User: The target is an Rrf2 family transcriptional regulator from Thermotogaceae.

Target sequence: MGITVKSEYAFKILLSIGGCGELTSLTKVSQGANVPKEFAEKIVLQLRKAGIVKARRGRKGGYELAKDPSQITAYDIVTAVDELDKIVKCDPDICNCDDRESCVIKNMIWDRLMSCIKETLMSVTLRDLLAACGREDT

Starting binder: SREYINELIEAMKLYLELMKKILKNRNEGLSEEEKKELNELSDRIFMVYVDAEEEGEVDDEEFKELAKEMIEIGKKYPEFSEIVKLLERFLKNQ

Predicted complex (target, then binder):
Amino acid sequence: MGITVKSEYAFKILLSIGGCGELTSLTKVSQGANVPKEFAEKIVLQLRKAGIVKARRGRKGGYELAKDPSQITAYDIVTAVDELDKIVKCDPDICNCDDRESCVIKNMIWDRLMSCIKETLMSVTLRDLLAACGREDT
Amino acid sequence: SREYINELIEAMKLYLELMKKILKNRNEGLSEEEKKELNELSDRIFMVYVDAEEEGEVDDEEFKELAKEMIEIGKKYPEFSEIVKLLERFLKNQ
């Protein structure tokens, strides 16, 4: 599984919510992010469970960021909606390694690749993305 | 109670499913005003439904207000006739 279209939708949704500066309804989030509403429903739930967005109920309710966008990394976003650790599948039923913990391929290639991916994602914040798109209100 | 909350959750879920079918199946038969009305109600129901399902809580006054709007709008569409009756029973049991 790894990184899927769910991550792309999550980034688009958060750019829409974070760029608004006020509570944004699900319909407006879907339209602003150009994400089908049924997918936006699922992604917003995942982002809420991860503590990235919060909801306010009522006639003037909607969604907003749960914390400052500088505190939301791309790693937080991707892991909220996707299984990042599944980019590399080391299945014991398929892999006939003598000792999986000392597997040369895992130790020399996969672990290093995953570290680079994690470091890259942790280095980019939602604030960085908003600034690059010109959507930050400040 | 938990059984009451579960009944509210199922009612909201059914209403949302019917709304999706109306918006999908009647696309040329709905005005932009009707689509906006249905979408705005859908957004409100979804937020209450998610909180009820995940936290097991429903604010009685908020649900009462939402149910009244669901009934009012639902009477405009025959697809909602059965759920409207169910919602009316919920309000009378309050």

Reply: All structures and outcomes here are computed predictions, with no experimental check behind them.

User: The first step is L41V in the binder. What happens?

Reply: Binder L41, on helix 2, has no steady contact with the target. Predicted binding is about the same with valine, so the starting design remains the template, the best design so far, on which each substitution is made. Valine makes no steady contact either, and some contacts shift elsewhere to no net effect.

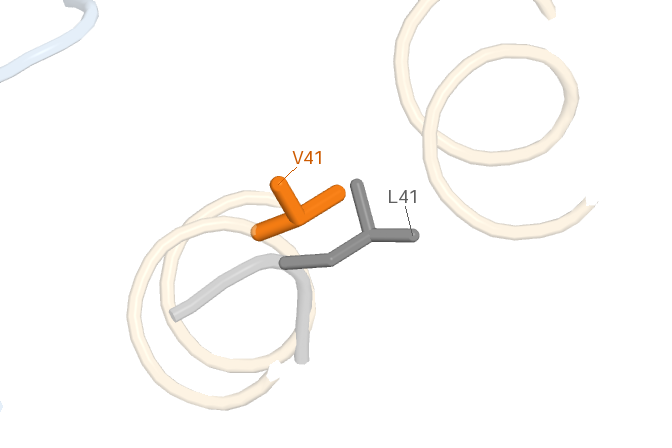
L41V is shown with the old side chain in gray and the new in orange; target residues, blue in the close-ups, are too distant to appear here. These views use one predicted model apiece and draw its polar contacts as dashes; the text counts only contacts that most of the models share.

User: What about E69R?

Reply: Binder E69, on helix 3, forms a salt bridge with target R59. The substitution is strongly disfavored by the calculation and is dropped. The binder can no longer be placed with confidence, so its new contacts are unknown. Turning an attraction to target R59 into a repulsion is the likely cause.

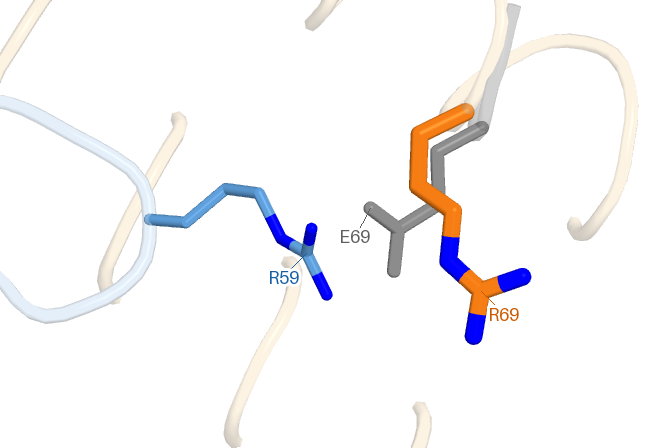
E69R is shown with target R59.

User: How does N39E fare?

Reply: Binder N39, on helix 2, rests against target T27 and hydrogen bonds to target K37. Predicted binding is weaker, and the template keeps asparagine. No reliable arrangement of the complex emerges. Glutamate might seem a natural partner for a lysine, but its extra length may fit poorly beside the threonine.

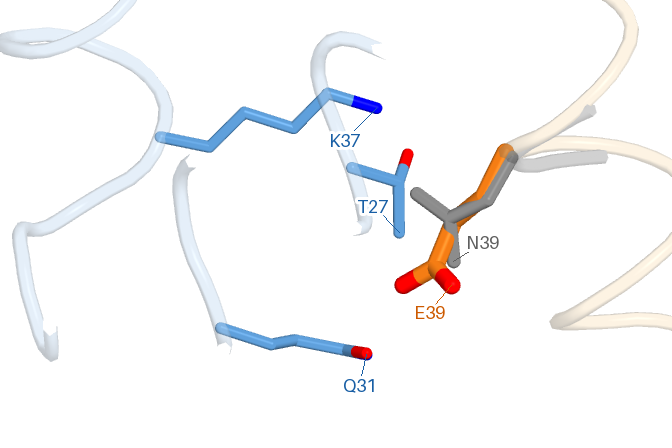
N39E is shown with target T27, Q31 and K37.

User: And D43F?

Reply: Binder D43, on helix 2, touches target L26 and T27, hydrogen bonds to that threonine's backbone and side chain, and forms a salt bridge with target K37. The modelled interface deteriorates sharply, so aspartate stays. Where the variant would sit is uncertain. Phenylalanine can supply neither the hydrogen bonds nor the charge, and is probably too bulky for this polar site.

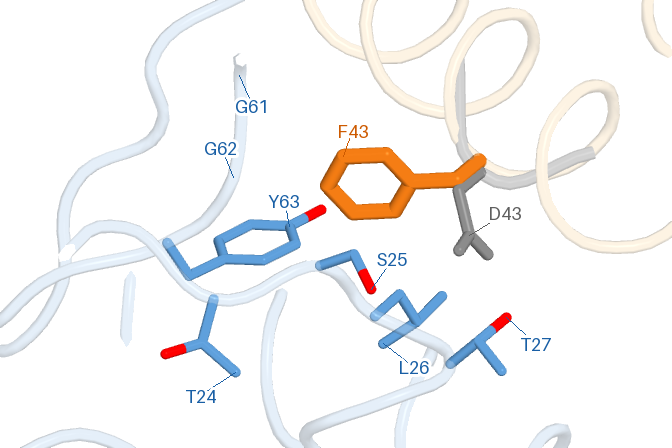
D43F, laid onto the earlier design's pose, is shown with target residues including L26, T27 and Y63.

User: What does M47I do?

Reply: Binder M47, on helix 2, lies against target A55, R56, R57 and G62. The substitution is predicted to boost binding, and this variant becomes the template. Isoleucine keeps those neighbors and adds target Y63. Elsewhere, binder R44 reaches target G58, binder V48 meets target R57, and binder E54 pairs with target R48. A branched, less flexible side chain may fit more snugly against the target's strands.

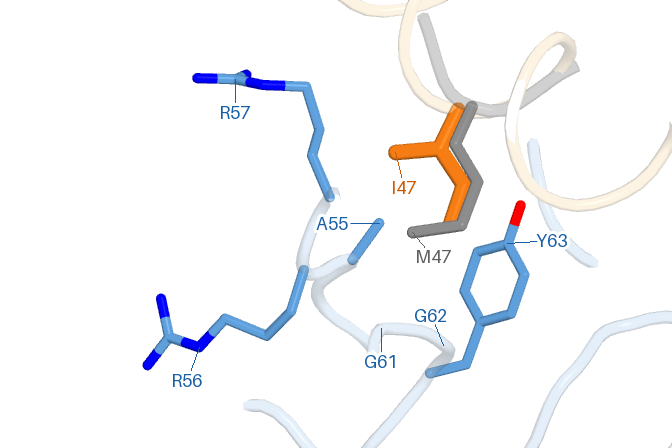
M47I is shown with target A55, R56, R57, G61, G62 and Y63.

User: On that template, what comes of R44W?

Reply: Binder R44, on helix 2, touches target G58 and R59, bringing its positive charge close to that of the target arginine. The modelled interface improves, and W44 joins I47 in the template. Tryptophan touches the same loop residues, plausibly offering a broad surface without the repulsion. Binder E3, Y4 and E7 now engage target R57, while a few contacts disappear, including the salt bridge from binder K20 to target E41.

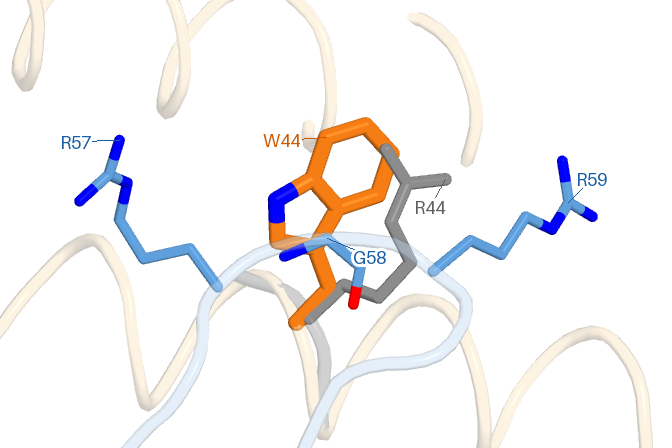
R44W is shown with target R57, G58 and R59.

User: And W44Y at the same position?

Reply: Binder W44 lies along target G58 and R59. The predicted effect is negative, so tryptophan is retained. Tyrosine touches these residues and target R57, but that arginine loses its salt bridge with binder E3 and its packing with binder E7. Since tyrosine is also uncharged, avoiding repulsion seems only part of what matters here; the larger ring may suit the loop better.

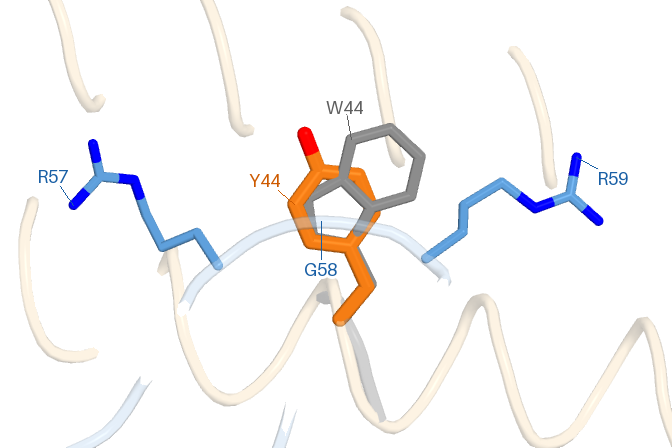
W44Y is shown with target R57, G58 and R59.

User: The next step is V50P. What is predicted?

Reply: Binder V50, on helix 2, makes a hydrophobic contact with target L45. The calculation is essentially indifferent, and the template keeps valine. Proline still touches that leucine, which may explain the tolerance despite its tendency to disturb helices. Contacts with target K37 appear elsewhere, while salt bridges from binder D51 to target R57 and binder E54 to target R48 are lost.

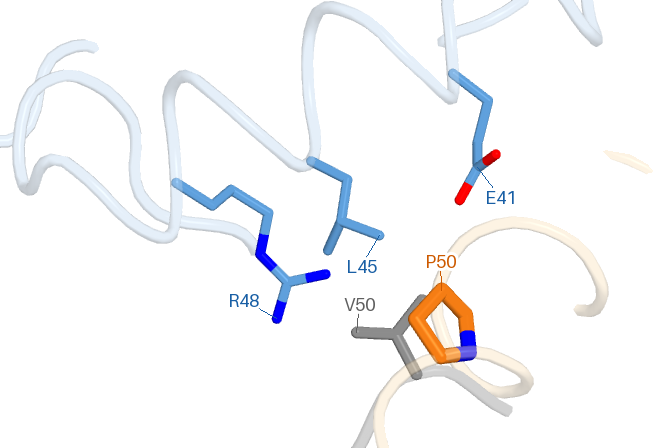
V50P is shown with target E41, L45 and R48.

User: What about E3M?

Reply: Binder E3, on helix 1, forms a salt bridge with target R57. Predicted binding hardly changes, and the template stands. Methionine finds no lasting contact with the target. The bridge appears dispensable, perhaps because other acidic binder residues also reach this arginine.

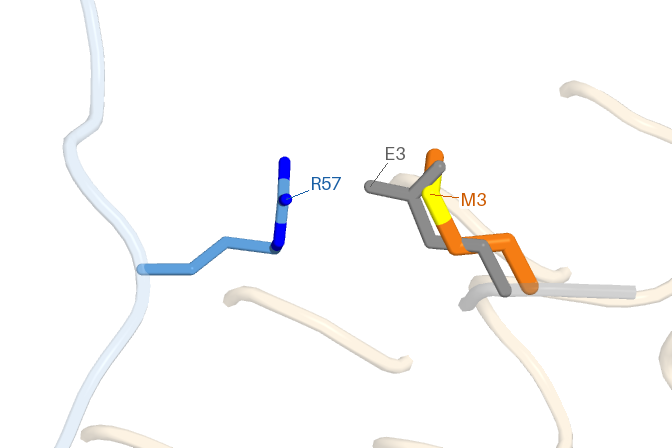
E3M is shown with target R57.

User: How does F46W turn out?

Reply: Binder F46, on helix 2, sits against target L26 and E41. The substitution is disfavored by the calculation and is not kept. Tryptophan preserves those contacts and adds a hydrogen bond to target Y63, so the contacts alone do not explain the result. The bigger ring may be harder to accommodate.

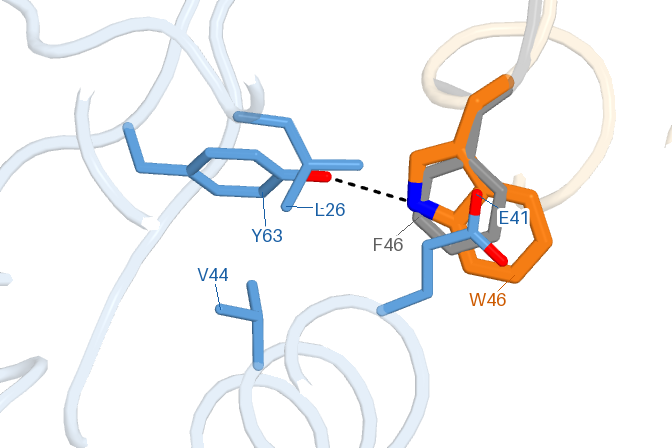
F46W is shown with target L26, E41, V44 and Y63.

User: What happens with K85R?

Reply: Binder K85, on helix 4, has no consistent partner on the target. Predicted binding is stronger, and R85 enters the template alongside W44 and I47. Arginine leans against target E38 and forms a salt bridge with target E41, while binder R89 lets go of target E38. Its longer reach and broad charged tip probably suit this acidic patch better than lysine does.

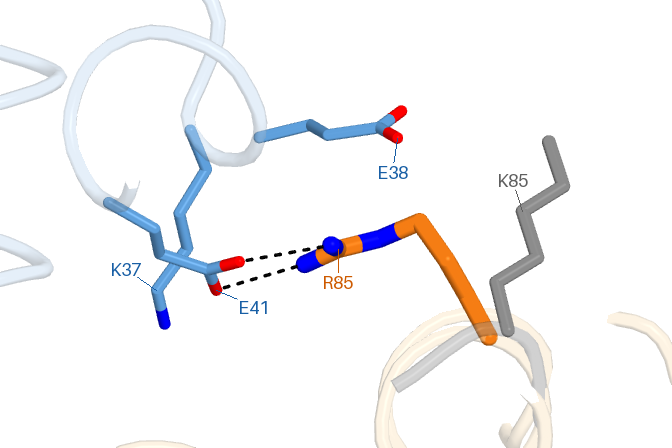
K85R is shown with target K37, E38 and E41.

User: And E7T?

Reply: Binder E7, on helix 1, lies against target R57 and forms a salt bridge with it. The substitution is predicted to diminish binding greatly, so glutamate stays. Threonine makes no steady target contact, and binder I47 loses touch with target A55, R56 and R57. This suggests that the glutamate helps hold that stretch of the target against helix 2.

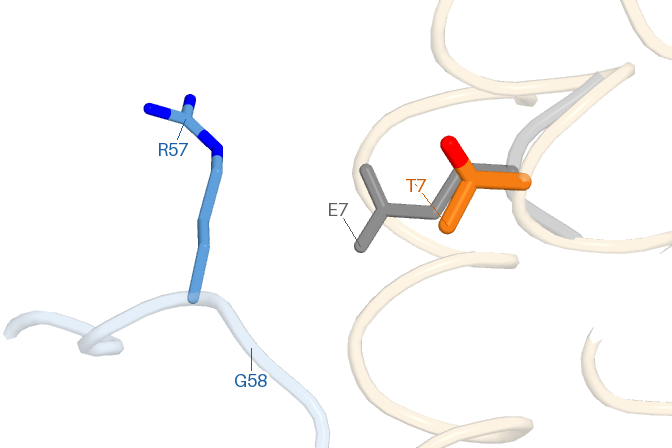
E7T is shown with target R57 and G58.

User: What does Y4F do?

Reply: Binder Y4, on helix 1, also touches target R57. The predicted effect is roughly neutral, leaving the template as it is. Phenylalanine makes the same contact, so the tyrosine hydroxyl seems to contribute little.

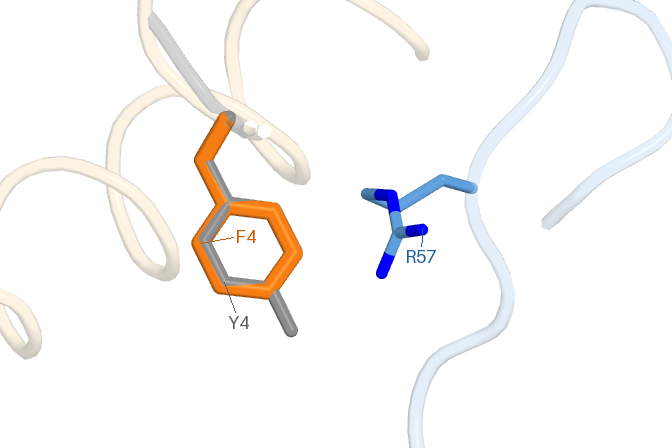
Y4F is shown with target R57.

User: How about R85I?

Reply: Binder R85 contacts target E38 and pairs with target E41. The modelled interface deteriorates, and arginine is retained. Isoleucine has no stable contact with the target, and the return of binder R89 to target E38 apparently does not compensate. Together with the lysine result, this suggests that the position benefits from both reach and positive charge.

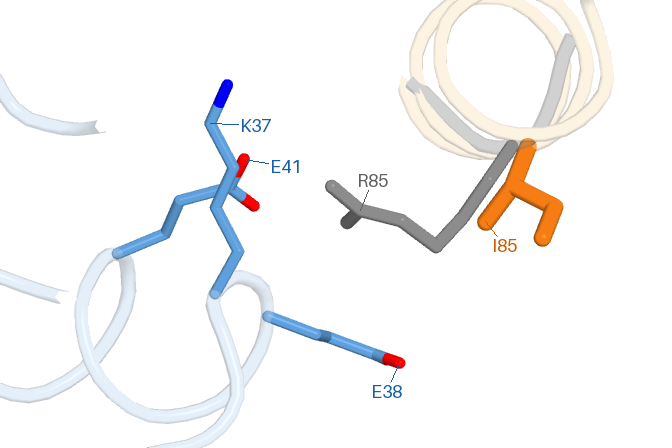
R85I is shown with target K37, E38 and E41.

User: What is the outcome of E82K?

Reply: Binder E82, on helix 4, sits near target E41, which is also negative. Predicted binding is weaker with lysine, so the template is unchanged. The apparent repulsion is gone, but lysine finds no steady partner. Binder R85 shifts its salt bridge from target E41 to target E38, and binder I47 loses target A55. The glutamate may help orient binder R85, a helical turn away.

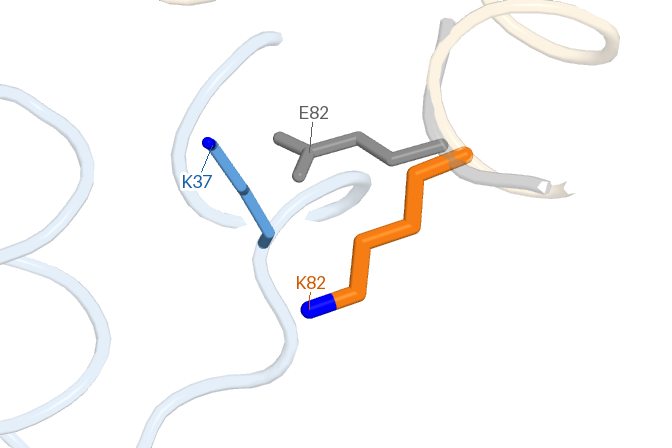
E82K is shown with target K37.

User: What about E40Y?

Reply: Binder E40, on helix 2, forms a salt bridge with target K60. The predicted effect is strongly negative, and the substitution is discarded. Tyrosine only grazes target R59. Binder L41 also loses that arginine, and binder I47 loses target A55 and R56. The charge pair probably helps keep the target loop seated on the binder.

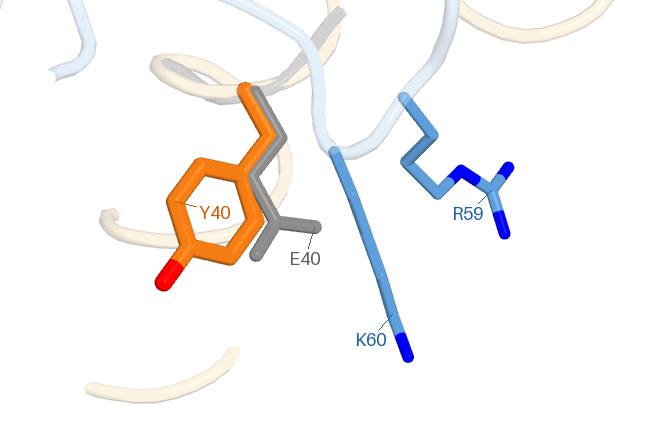
E40Y is shown with target R59 and K60.

User: Which design comes out best overall?

Reply: It is the template carrying M47I, R44W and K85R, whose predicted binding is much stronger than that of the starting design.

Its sequence: SREYINELIEAMKLYLELMKKILKNRNEGLSEEEKKELNELSDWIFIVYVDAEEEGEVDDEEFKELAKEMIEIGKKYPEFSEIVRLLERFLKNQ

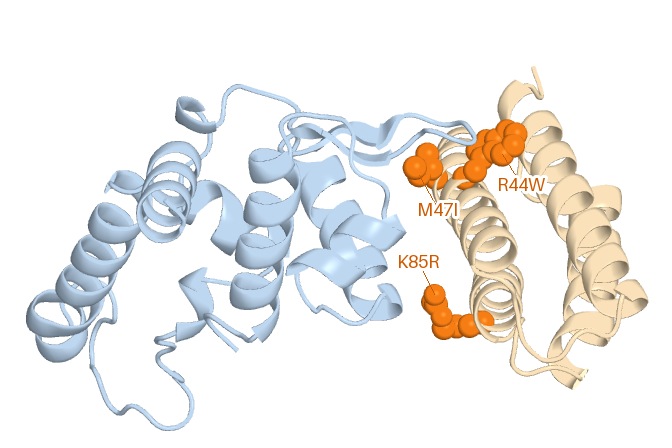
The final complex is shown with the target in pale blue, the binder in pale orange and the side chains that differ from the start as orange spheres.

User: So what does this target want from a binder?

Reply: The predictions favor a hydrophobic center on binder helix 2. That means branched I47 against target A55 to R57, G62 and Y63, broad W44 along the target loop from R57 to R59, and phenylalanine rather than tryptophan at binder position 46, beside target L26. Next to this center they favor short polar side chains, binder N39 and D43, at target T27, with the aspartate also pairing with target K37.

Around the center they favor complementary charges: binder E7 for target R57, binder E40 for target K60, and binder R85 for the acidic patch at target E38 and E41. Binder D51 and E54 pair with target R48 in the model, though no step tests them directly. Binder positions 3, 4, 41 and 50 tolerate the substitutions tried.

The calculations argue against arginine at binder positions 44 and 69, near target R59, against trading the acids at binder positions 7, 40 and 43 for the uncharged residues tried, and against lysine at binder position 82, even though it removes an apparent repulsion.